User: The target is protein TolA from Spongiibacteraceae.

Target sequence: MVKPKPEVKPKPAPKPKPKPKGPTAEELRQKKAAEKAAEEAKQRALQEQIRKQQQEELAAALASEDAALEEAELVSSYEQLIAQLVTNNWSRPPSARNGMSVTVAIRTLPTGEIISASVVKGSGNEAFDQSALRAVKGLGEIAELGELAQQNRAAYERKFRHFQFKFEPTDLRR

Starting nanobody, numbered sequentially along the chain: EVQLVESGGGVVQPGGSLRLSCVASRINYELPLMAWYRQTPGNQRDWLATITLRGVTLYADSVKGRFTVSRDNAKNTVYLQMNSLRPEDTALYYCRDLINNYWGQGTLVTVSS

Structure prediction before any mutation:
């Protein structure tokens, strides 16, 4: 026998509070417009930042290329000078001919002093190679590298503290 | 900051001679490893001669025997003596500090009959 459940008297529905009105159609359009404007401002700021970075990268690349060209001209001028100094100090062996070349590794100090020299690629002629090595070592110093070290130490350190020099005399009588 | 100034350019007949000079504008700047170049319109600058502080000289084959580079360190001046001038020597001539990469404005040499 099921006991009758007591009926629970429904509580009076609470009086509805006035709900805050949801945003009007104009307020929604204004919010969307503000969000769109903020996003567009972000995109413009990002585009401006990218454009400025690209301009800075281009300017840096052009400056770096100019510096590399200037250093290559400096190196070429010193290579020509060193070739003349070595040639002037060279005792030509009887077997020397135009077209012979030897590459010598040279180490220096910022004073221009030569502290070591060795053959790294020979000509195939031992007398020629040894004569060139003696001419290089016999200089004792390259005073013009000492001058470079005093006036542009960074270029000296990058290019002439330890370098390879190709000796290829072209003024030989046949 | 350092301004090199060439002078001595002018008009000369073929076979003539000119002596160019190069000085620096700044006190306490001594000319170091120096070179002479020339340029014709529409072409790159051509290297002609180099001189070290101690007077060691190098020459391009095109001017060897006709041009002589020299210096007077007491006057802080480098010279280019140009002899046996030819029409093809007509150009704007520059001196250059090869260590610091300073250039002059150039001096014009015209060789014409």
């Amino acid at each position: 026998m099921v006991k009758p459940k007591p009926e629970v008297k429904p509580k009076p529905a609470p009086k509805p509070k006035p709900k805050p009105k949801g945003p009007t159609a104009e307020e929604l359009r204004q919010k969307k417009a503000a969000e769109k404007a903020a996003e567009e401002a972000k995109q413009r700021a990002l585009q401006e930042q990218i454009r400025k970075q690209q301009q800075e990268e281009l300017a840096a690349a052009l400056a770096s290329e100019d510096a590399a060209l200037e250093e290559a001209e400096l190196v070429s001028s010193y290579e020509q000078l060193i070739a003349q100094l070595v040639t002037n100090n060279w005792s030509r062996p009887p077997s020397a001919r135009n077209g012979m070349s030897v590459t010598v590794a040279i180490r220096t100090l910022p004073t221009g002093e030569i502290i070591s020299a060795s053959v790294v690629k020979g000509s195939g002629n031992e007398a020629f190679d040894q004569s060139a090595l003696r001419a290089v070592k016999g200089l004792g110093e390259i005073a013009e590298l000492g001058e470079l070290a005093q006036q542009n130490r960074a270029a000296y350190e990058r290019k002439f503290r330890h370098f390879q020099f190709k000796f290829e005399p072209t003024d030989l009588r046949r | 900051e350092v301004q090199l100034v060439e002078s001595g350019g002018g008009v000369v007949q073929p076979g003539g001679s000119l002596r160019l000079s190069c000085v620096a504008s700044r006190i306490n700047y001594e000319l170091p490893l120096m070179a002479w170049y020339r340029q014709t319109p529409g072409n790159q600058r051509d290297w002609l001669a180099t001189i070290t502080l101690r007077g060691v000289t190098l020459y391009a084959d095109s001017v060897k025997g006709r041009f002589t580079v020299s210096r007077d360190n007491a006057k802080n001046t480098v010279y280019l003596q140009m002899n046996s001038l030819r029409p093809e020597d007509t150009a704007l001539y520059y001196c250059r500090d090869l260590i610091n990469n300073y250039w002059g404005q150039g001096t014009l040499v015209t060789v014409s009959s």

All structures and binding outcomes here are computed predictions, untested by experiment.

Is swapping the binder's Arg54 to Tyr likely to strengthen binding?

Model: No, it probably weakens it. Arg54, in CDR2, rests against the target's Ala143. With tyrosine there, the nanobody cannot be placed reliably, so its new contacts are unknown. The nearby target surface is rich in glutamate, which may suit a flexible, positive side chain better than a neutral ring.

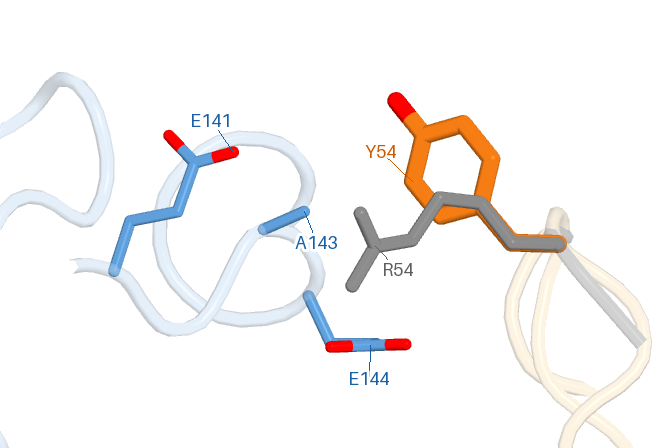
Arg54 to Tyr is overlaid on the earlier pose near the target's Glu141, Ala143 and Glu144, with the old side chain gray, the new one orange and target residues blue. Each close-up shows one of several predicted models, with close polar atoms joined by dashes; the discussion ignores those that don't recur across predictions.

User: Relative to the reference, meaning the best design so far, is the Leu58 to Thr variant predicted to bind more tightly or more loosely?

Model: More loosely, by prediction. Leu58 in CDR2 lies against Gln80, Leu81 and Gln84 on a target helix, and the threonine variant finds no dependable binding position. A shorter, more polar side chain probably covers that patch poorly.

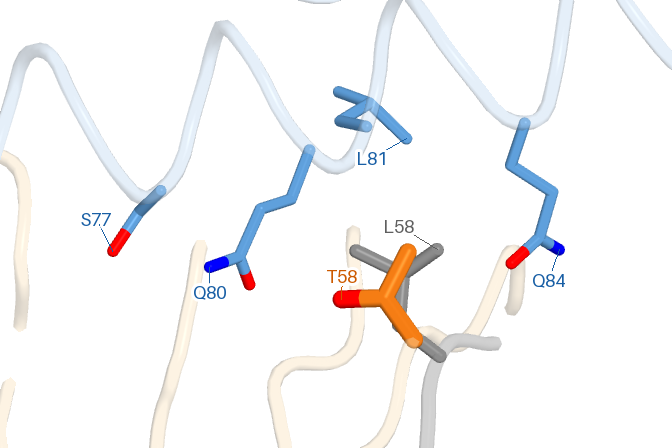
Leu58 to Thr is shown with the target's Ser77, Gln80, Leu81 and Gln84.

User: Does Pro32 to Ile improve predicted recognition of the target?

Model: Yes, predicted recognition improves greatly. Pro32 in CDR1 only grazes the target's Glu147 and Gln151, whereas isoleucine settles against both. Its larger hydrocarbon side chain plausibly covers the carbon stems of these polar residues. The binder's Asn100 loses its hydrogen bond to Gln151, but this variant still becomes the reference.

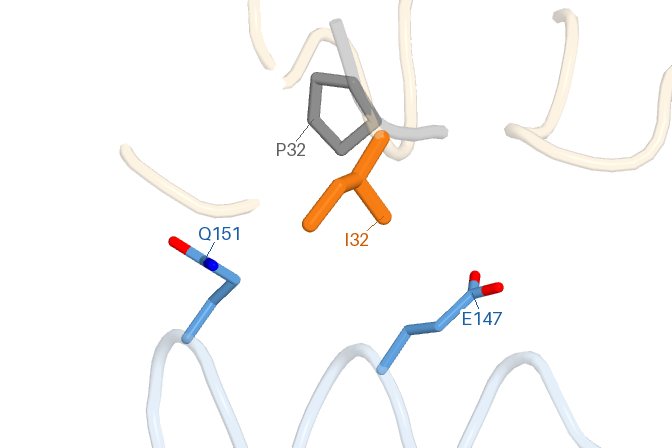
Pro32 to Ile is shown with the target's Glu147 and Gln151.

User: Does Arg96 to Asn weaken or strengthen the modelled association?

Model: It weakens the modelled association. Arg96 in CDR3 forms a salt bridge with the target's Glu73. Asparagine, shorter and uncharged, keeps no lasting contact with the target. The binder's Tyr37 picks up a hydrogen bond to Glu73, which apparently cannot replace the charge pair.

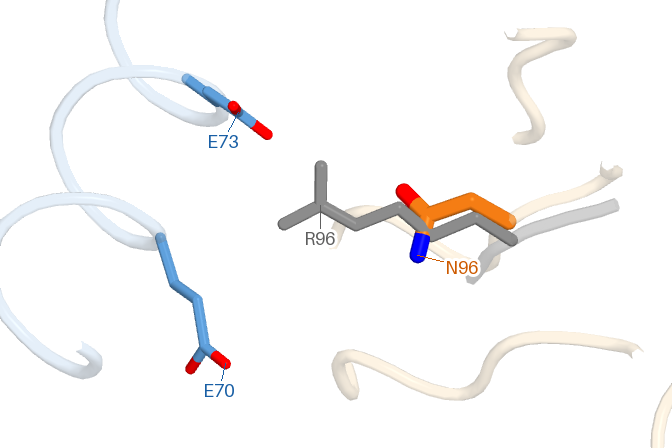
Arg96 to Asn is shown with the target's Glu70 and Glu73.

User: Is Arg96 to His likely to strengthen binding?

Model: No, it probably weakens it. Again the salt bridge disappears, the new residue has no stable contact, and the binder's Tyr37 bonds to the target's Glu73. Histidine is mostly uncharged at neutral pH and lacks arginine's reach, so the same explanation fits.

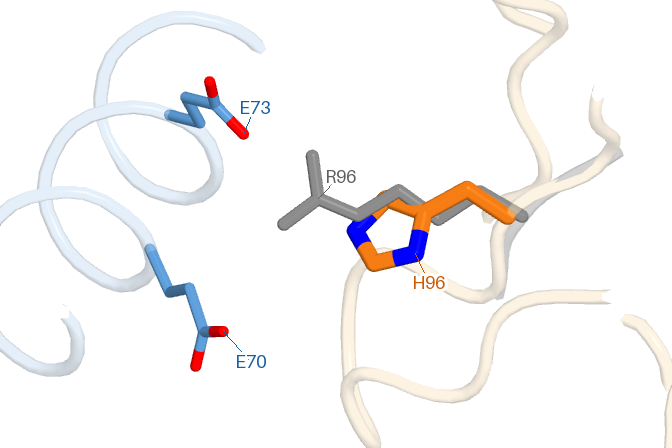
Arg96 to His is shown with the target's Glu70 and Glu73.

User: Should we expect the Arg96 to Pro variant to be a tighter or a looser binder than the reference?

Model: It is predicted to be much looser. Besides the bridge to the target's Glu73, the binder loses Leu53's contact with Glu147 and Thr57's backbone hydrogen bond to Gln84. New contacts from its Tyr29 and Glu30 to Gln151, and from its Trp47 to Gln80, do not compensate. Proline restricts the backbone, and these scattered changes suggest that it shifts how the nanobody sits.

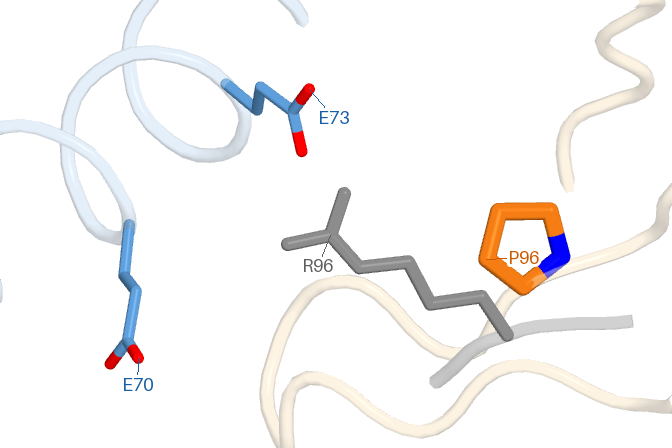
Arg96 to Pro is shown with the target's Glu70 and Glu73.

User: Does Asn100 to Arg improve computed recognition?

Model: No, computed recognition is essentially unchanged, so Asn100 stays. In the reference this CDR3 residue only brushes the target's Gln151, while arginine makes a hydrogen bond to it. The bond may add little because both partners could otherwise bond to water.

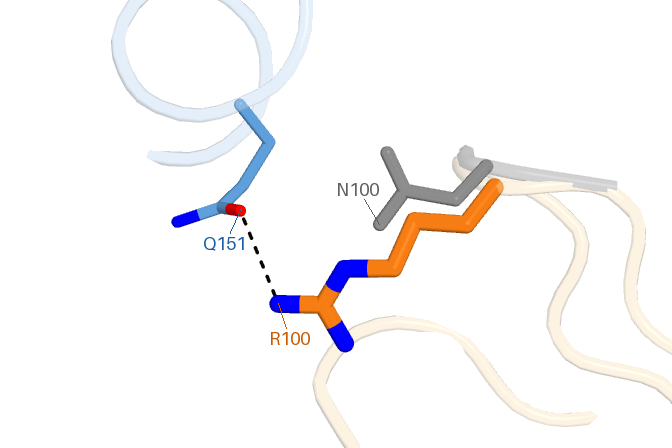
Asn100 to Arg is shown with the target's Gln151.

User: Does Leu98 to Lys weaken or strengthen the predicted association?

Model: It is predicted to weaken it. Leu98 in CDR3 makes only glancing contact with the target's Leu74 and Ser77. Lysine adds a hydrogen bond to Ser77, and the binder's Tyr29 and Glu30 gain contacts with Gln151. These gains do not explain the result, though placing a charge near the hydrophobic Leu74 may be costly.

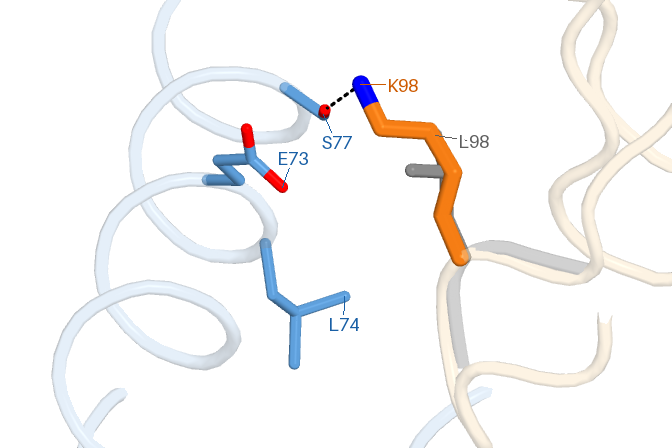
Leu98 to Lys is shown with the target's Glu73, Leu74 and Ser77.

User: Are Leu33 to Ile, Thr57 to Lys and Ile99 to Val together likely to strengthen binding?

Model: No, they probably weaken it severely. In the reference, Leu33 in CDR1 leans on the target's Tyr78, the backbone of Thr57 in CDR2 bonds to Gln84, and Ile99 in CDR3 meets Leu148. The variant has no trustworthy bound arrangement, and with all three loops altered, no single swap can be blamed.

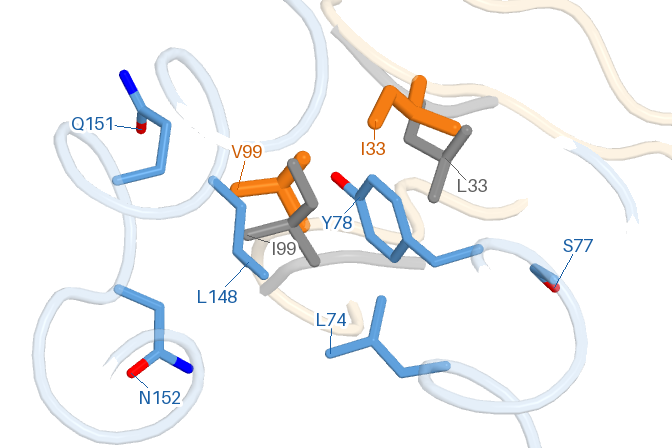
Leu33 to Ile and Ile99 to Val are overlaid on the earlier pose near target residues including Tyr78 and Leu148.

User: Is the Glu30 to Asp variant modelled as tighter or looser than the reference?

Model: It is modelled as tighter, and becomes the reference alongside the retained Ile32. Glu30 in CDR1 scarcely reaches the target's Gln151, whereas Asp30 makes a backbone hydrogen bond to it. The charge is unchanged, so the shorter side chain may help by letting the loop settle differently. The binder's Ile99 also moves its packing from the target's Leu148 to Tyr78.

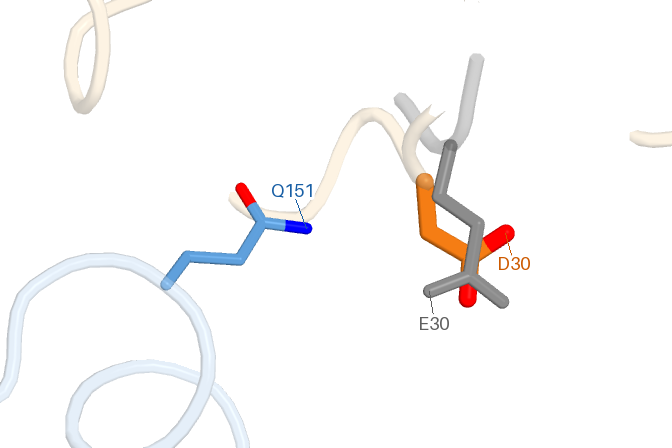
Glu30 to Asp is shown with the target's Gln151.

User: Does Leu33 to Ile alone improve predicted recognition?

Model: No, predicted recognition worsens sharply. Either residue touches the target's Tyr78, but the binder loses Asp30's backbone bond to Gln151 and a salt bridge from Arg54 to Glu147. Its Ile99 also leaves Tyr78 for Leu148 and Gln151. Isoleucine branches closer to the backbone, which may displace the surrounding loops. This swap could therefore have contributed to the earlier triple variant's result.

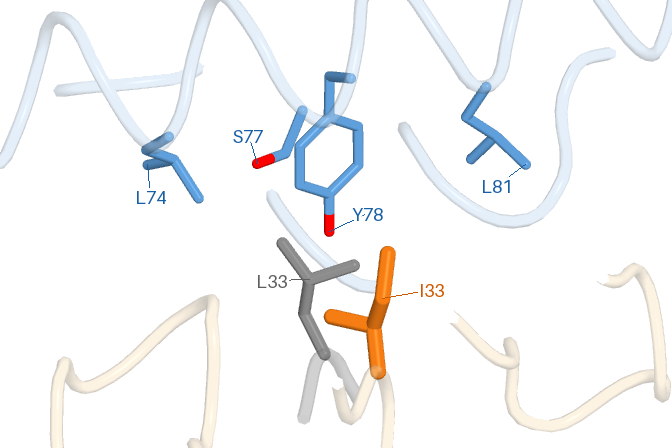
Leu33 to Ile is shown with the target's Leu74, Ser77, Tyr78 and Leu81.

User: Does Thr57 to Ala weaken or strengthen the computed association?

Model: It does neither in the prediction, and the reference stands. Position 57 bonds to the target's Gln84 through its backbone, and alanine keeps that bond, so the threonine side chain appears dispensable.

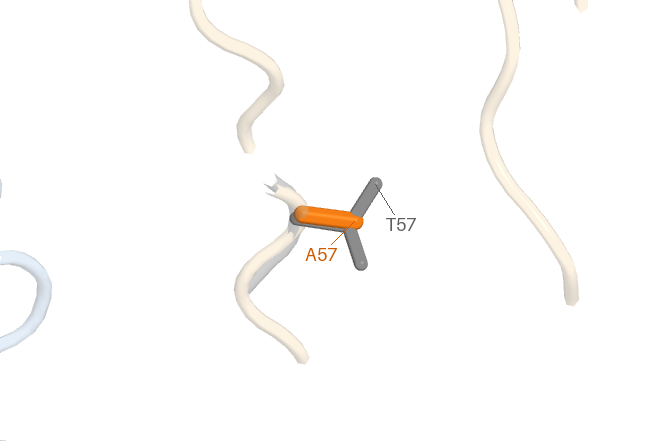
Thr57 to Ala is shown with no target residue near enough to draw.

User: Is combining Arg54 to Lys, Thr57 to Ser and Leu58 to Pro likely to strengthen binding?

Model: No, it probably weakens it greatly. Arg54 contacts the target's Ala143 and pairs with Glu147, but lysine hardly engages either despite its positive charge. Ser57 loses the backbone bond to Gln84. Pro58 still meets the target's Gln80 and Leu81 but gives up Ser77 and Gln84. Proline might distort the neighboring backbone, although the effects of these swaps cannot be separated.

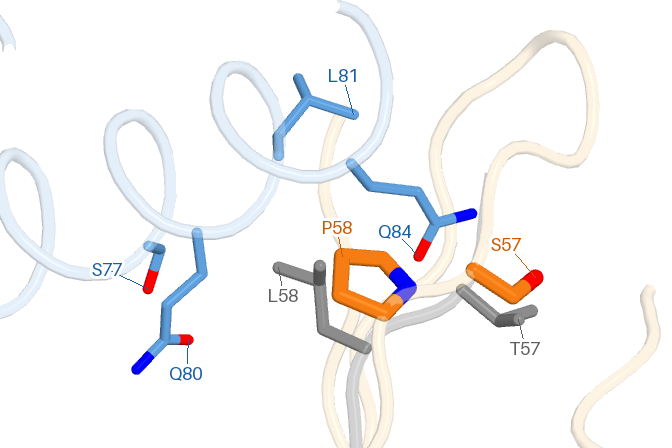
Leu58 to Pro and Thr57 to Ser are shown with the target's Ser77, Gln80, Leu81 and Gln84.

User: With Tyr29 to Phe, Leu53 to Lys and Thr57 to Ala, is binding expected to be tighter or looser than in the reference?

Model: It is expected to be tighter, and all three swaps enter the reference. Each position keeps its target partner: Phe29 in CDR1 lies against Gln151, Lys53 in CDR2 against Glu147, and Ala57 bonds to Gln84 through its backbone. Elsewhere, the binder's Arg54 leaves Ala143 and Glu147 for a salt bridge with Glu144, its Thr52 gains a hydrogen bond to Glu144, and its Ile99 regains Leu148.

Lysine plausibly suits this acidic stretch, and Thr57 to Ala was neutral alone, but the gain cannot be assigned to any one swap.

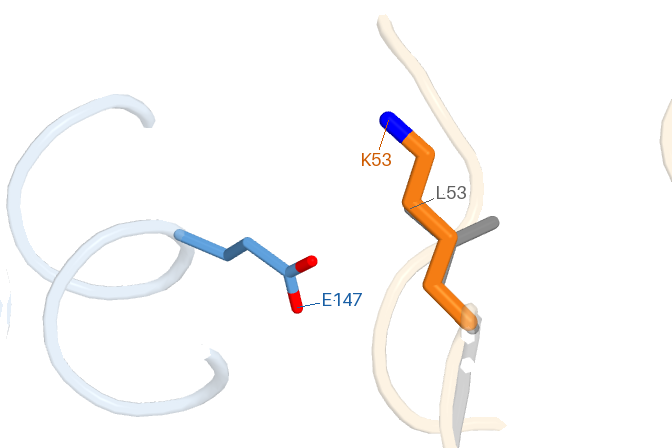
Leu53 to Lys is shown with the target's Glu147.

User: Does Asp30 to Glu improve modelled recognition?

Model: No, modelled recognition is about the same, so Asp30 stays. Both residues now make the backbone hydrogen bond to the target's Gln151. Aspartate's earlier advantage thus seems to depend on its surroundings, perhaps mattering only when glutamate leaves that bond unmade.

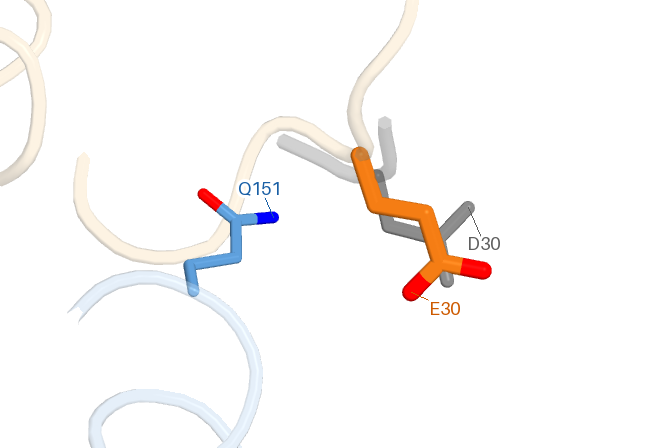
Asp30 to Glu is shown with the target's Gln151.

User: Which design is best overall, and what does this target want from a binder?

Model: The best carries Tyr29 to Phe, Glu30 to Asp, Pro32 to Ile, Leu53 to Lys and Thr57 to Ala. It is predicted to bind far better than the starting design, with a confidently modelled interface.

Final sequence: EVQLVESGGGVVQPGGSLRLSCVASRINFDLILMAWYRQTPGNQRDWLATITKRGVALYADSVKGRFTVSRDNAKNTVYLQMNSLRPEDTALYYCRDLINNYWGQGTLVTVSS

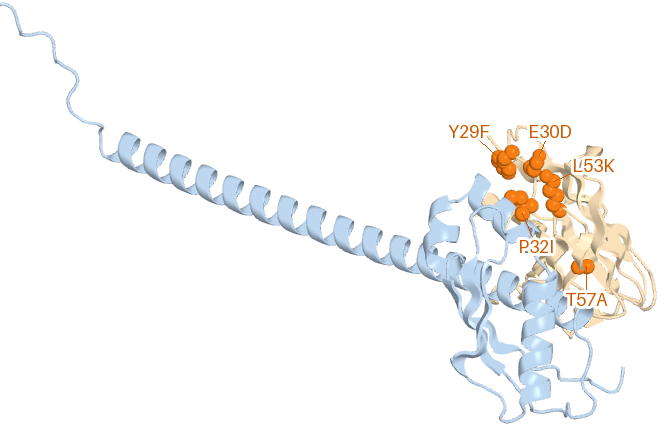
The whole final complex shows the target in pale blue, the binder in pale orange and the side chains that differ from the start as orange spheres.

The predictions favor hydrophobic side chains against the target's helices. The binder's Ile32 on Glu147 and Gln151 gives the clearest single gain. Its Leu33 and Ile99 meet Tyr78, with Ile99 also reaching Leu148, while its Val56 and Leu58 cover the patch around Leu81.

They also favor arginines facing the target's glutamates, Arg96 at Glu73 and Arg54 at Glu144, accompanied by hydrogen bonds from the binder's Thr52 to Glu144 and Asn101 to Glu70. Binder positions 30 and 57 bond through the backbone and allow some choice: Asp or Glu at 30 in the final setting, and Thr or Ala at 57.

The predictions argue against replacing either arginine, putting isoleucine at 33, threonine at 58 or lysine at 98, and introducing proline at 96 or possibly 58. An added hydrogen bond alone does not ensure better predicted binding.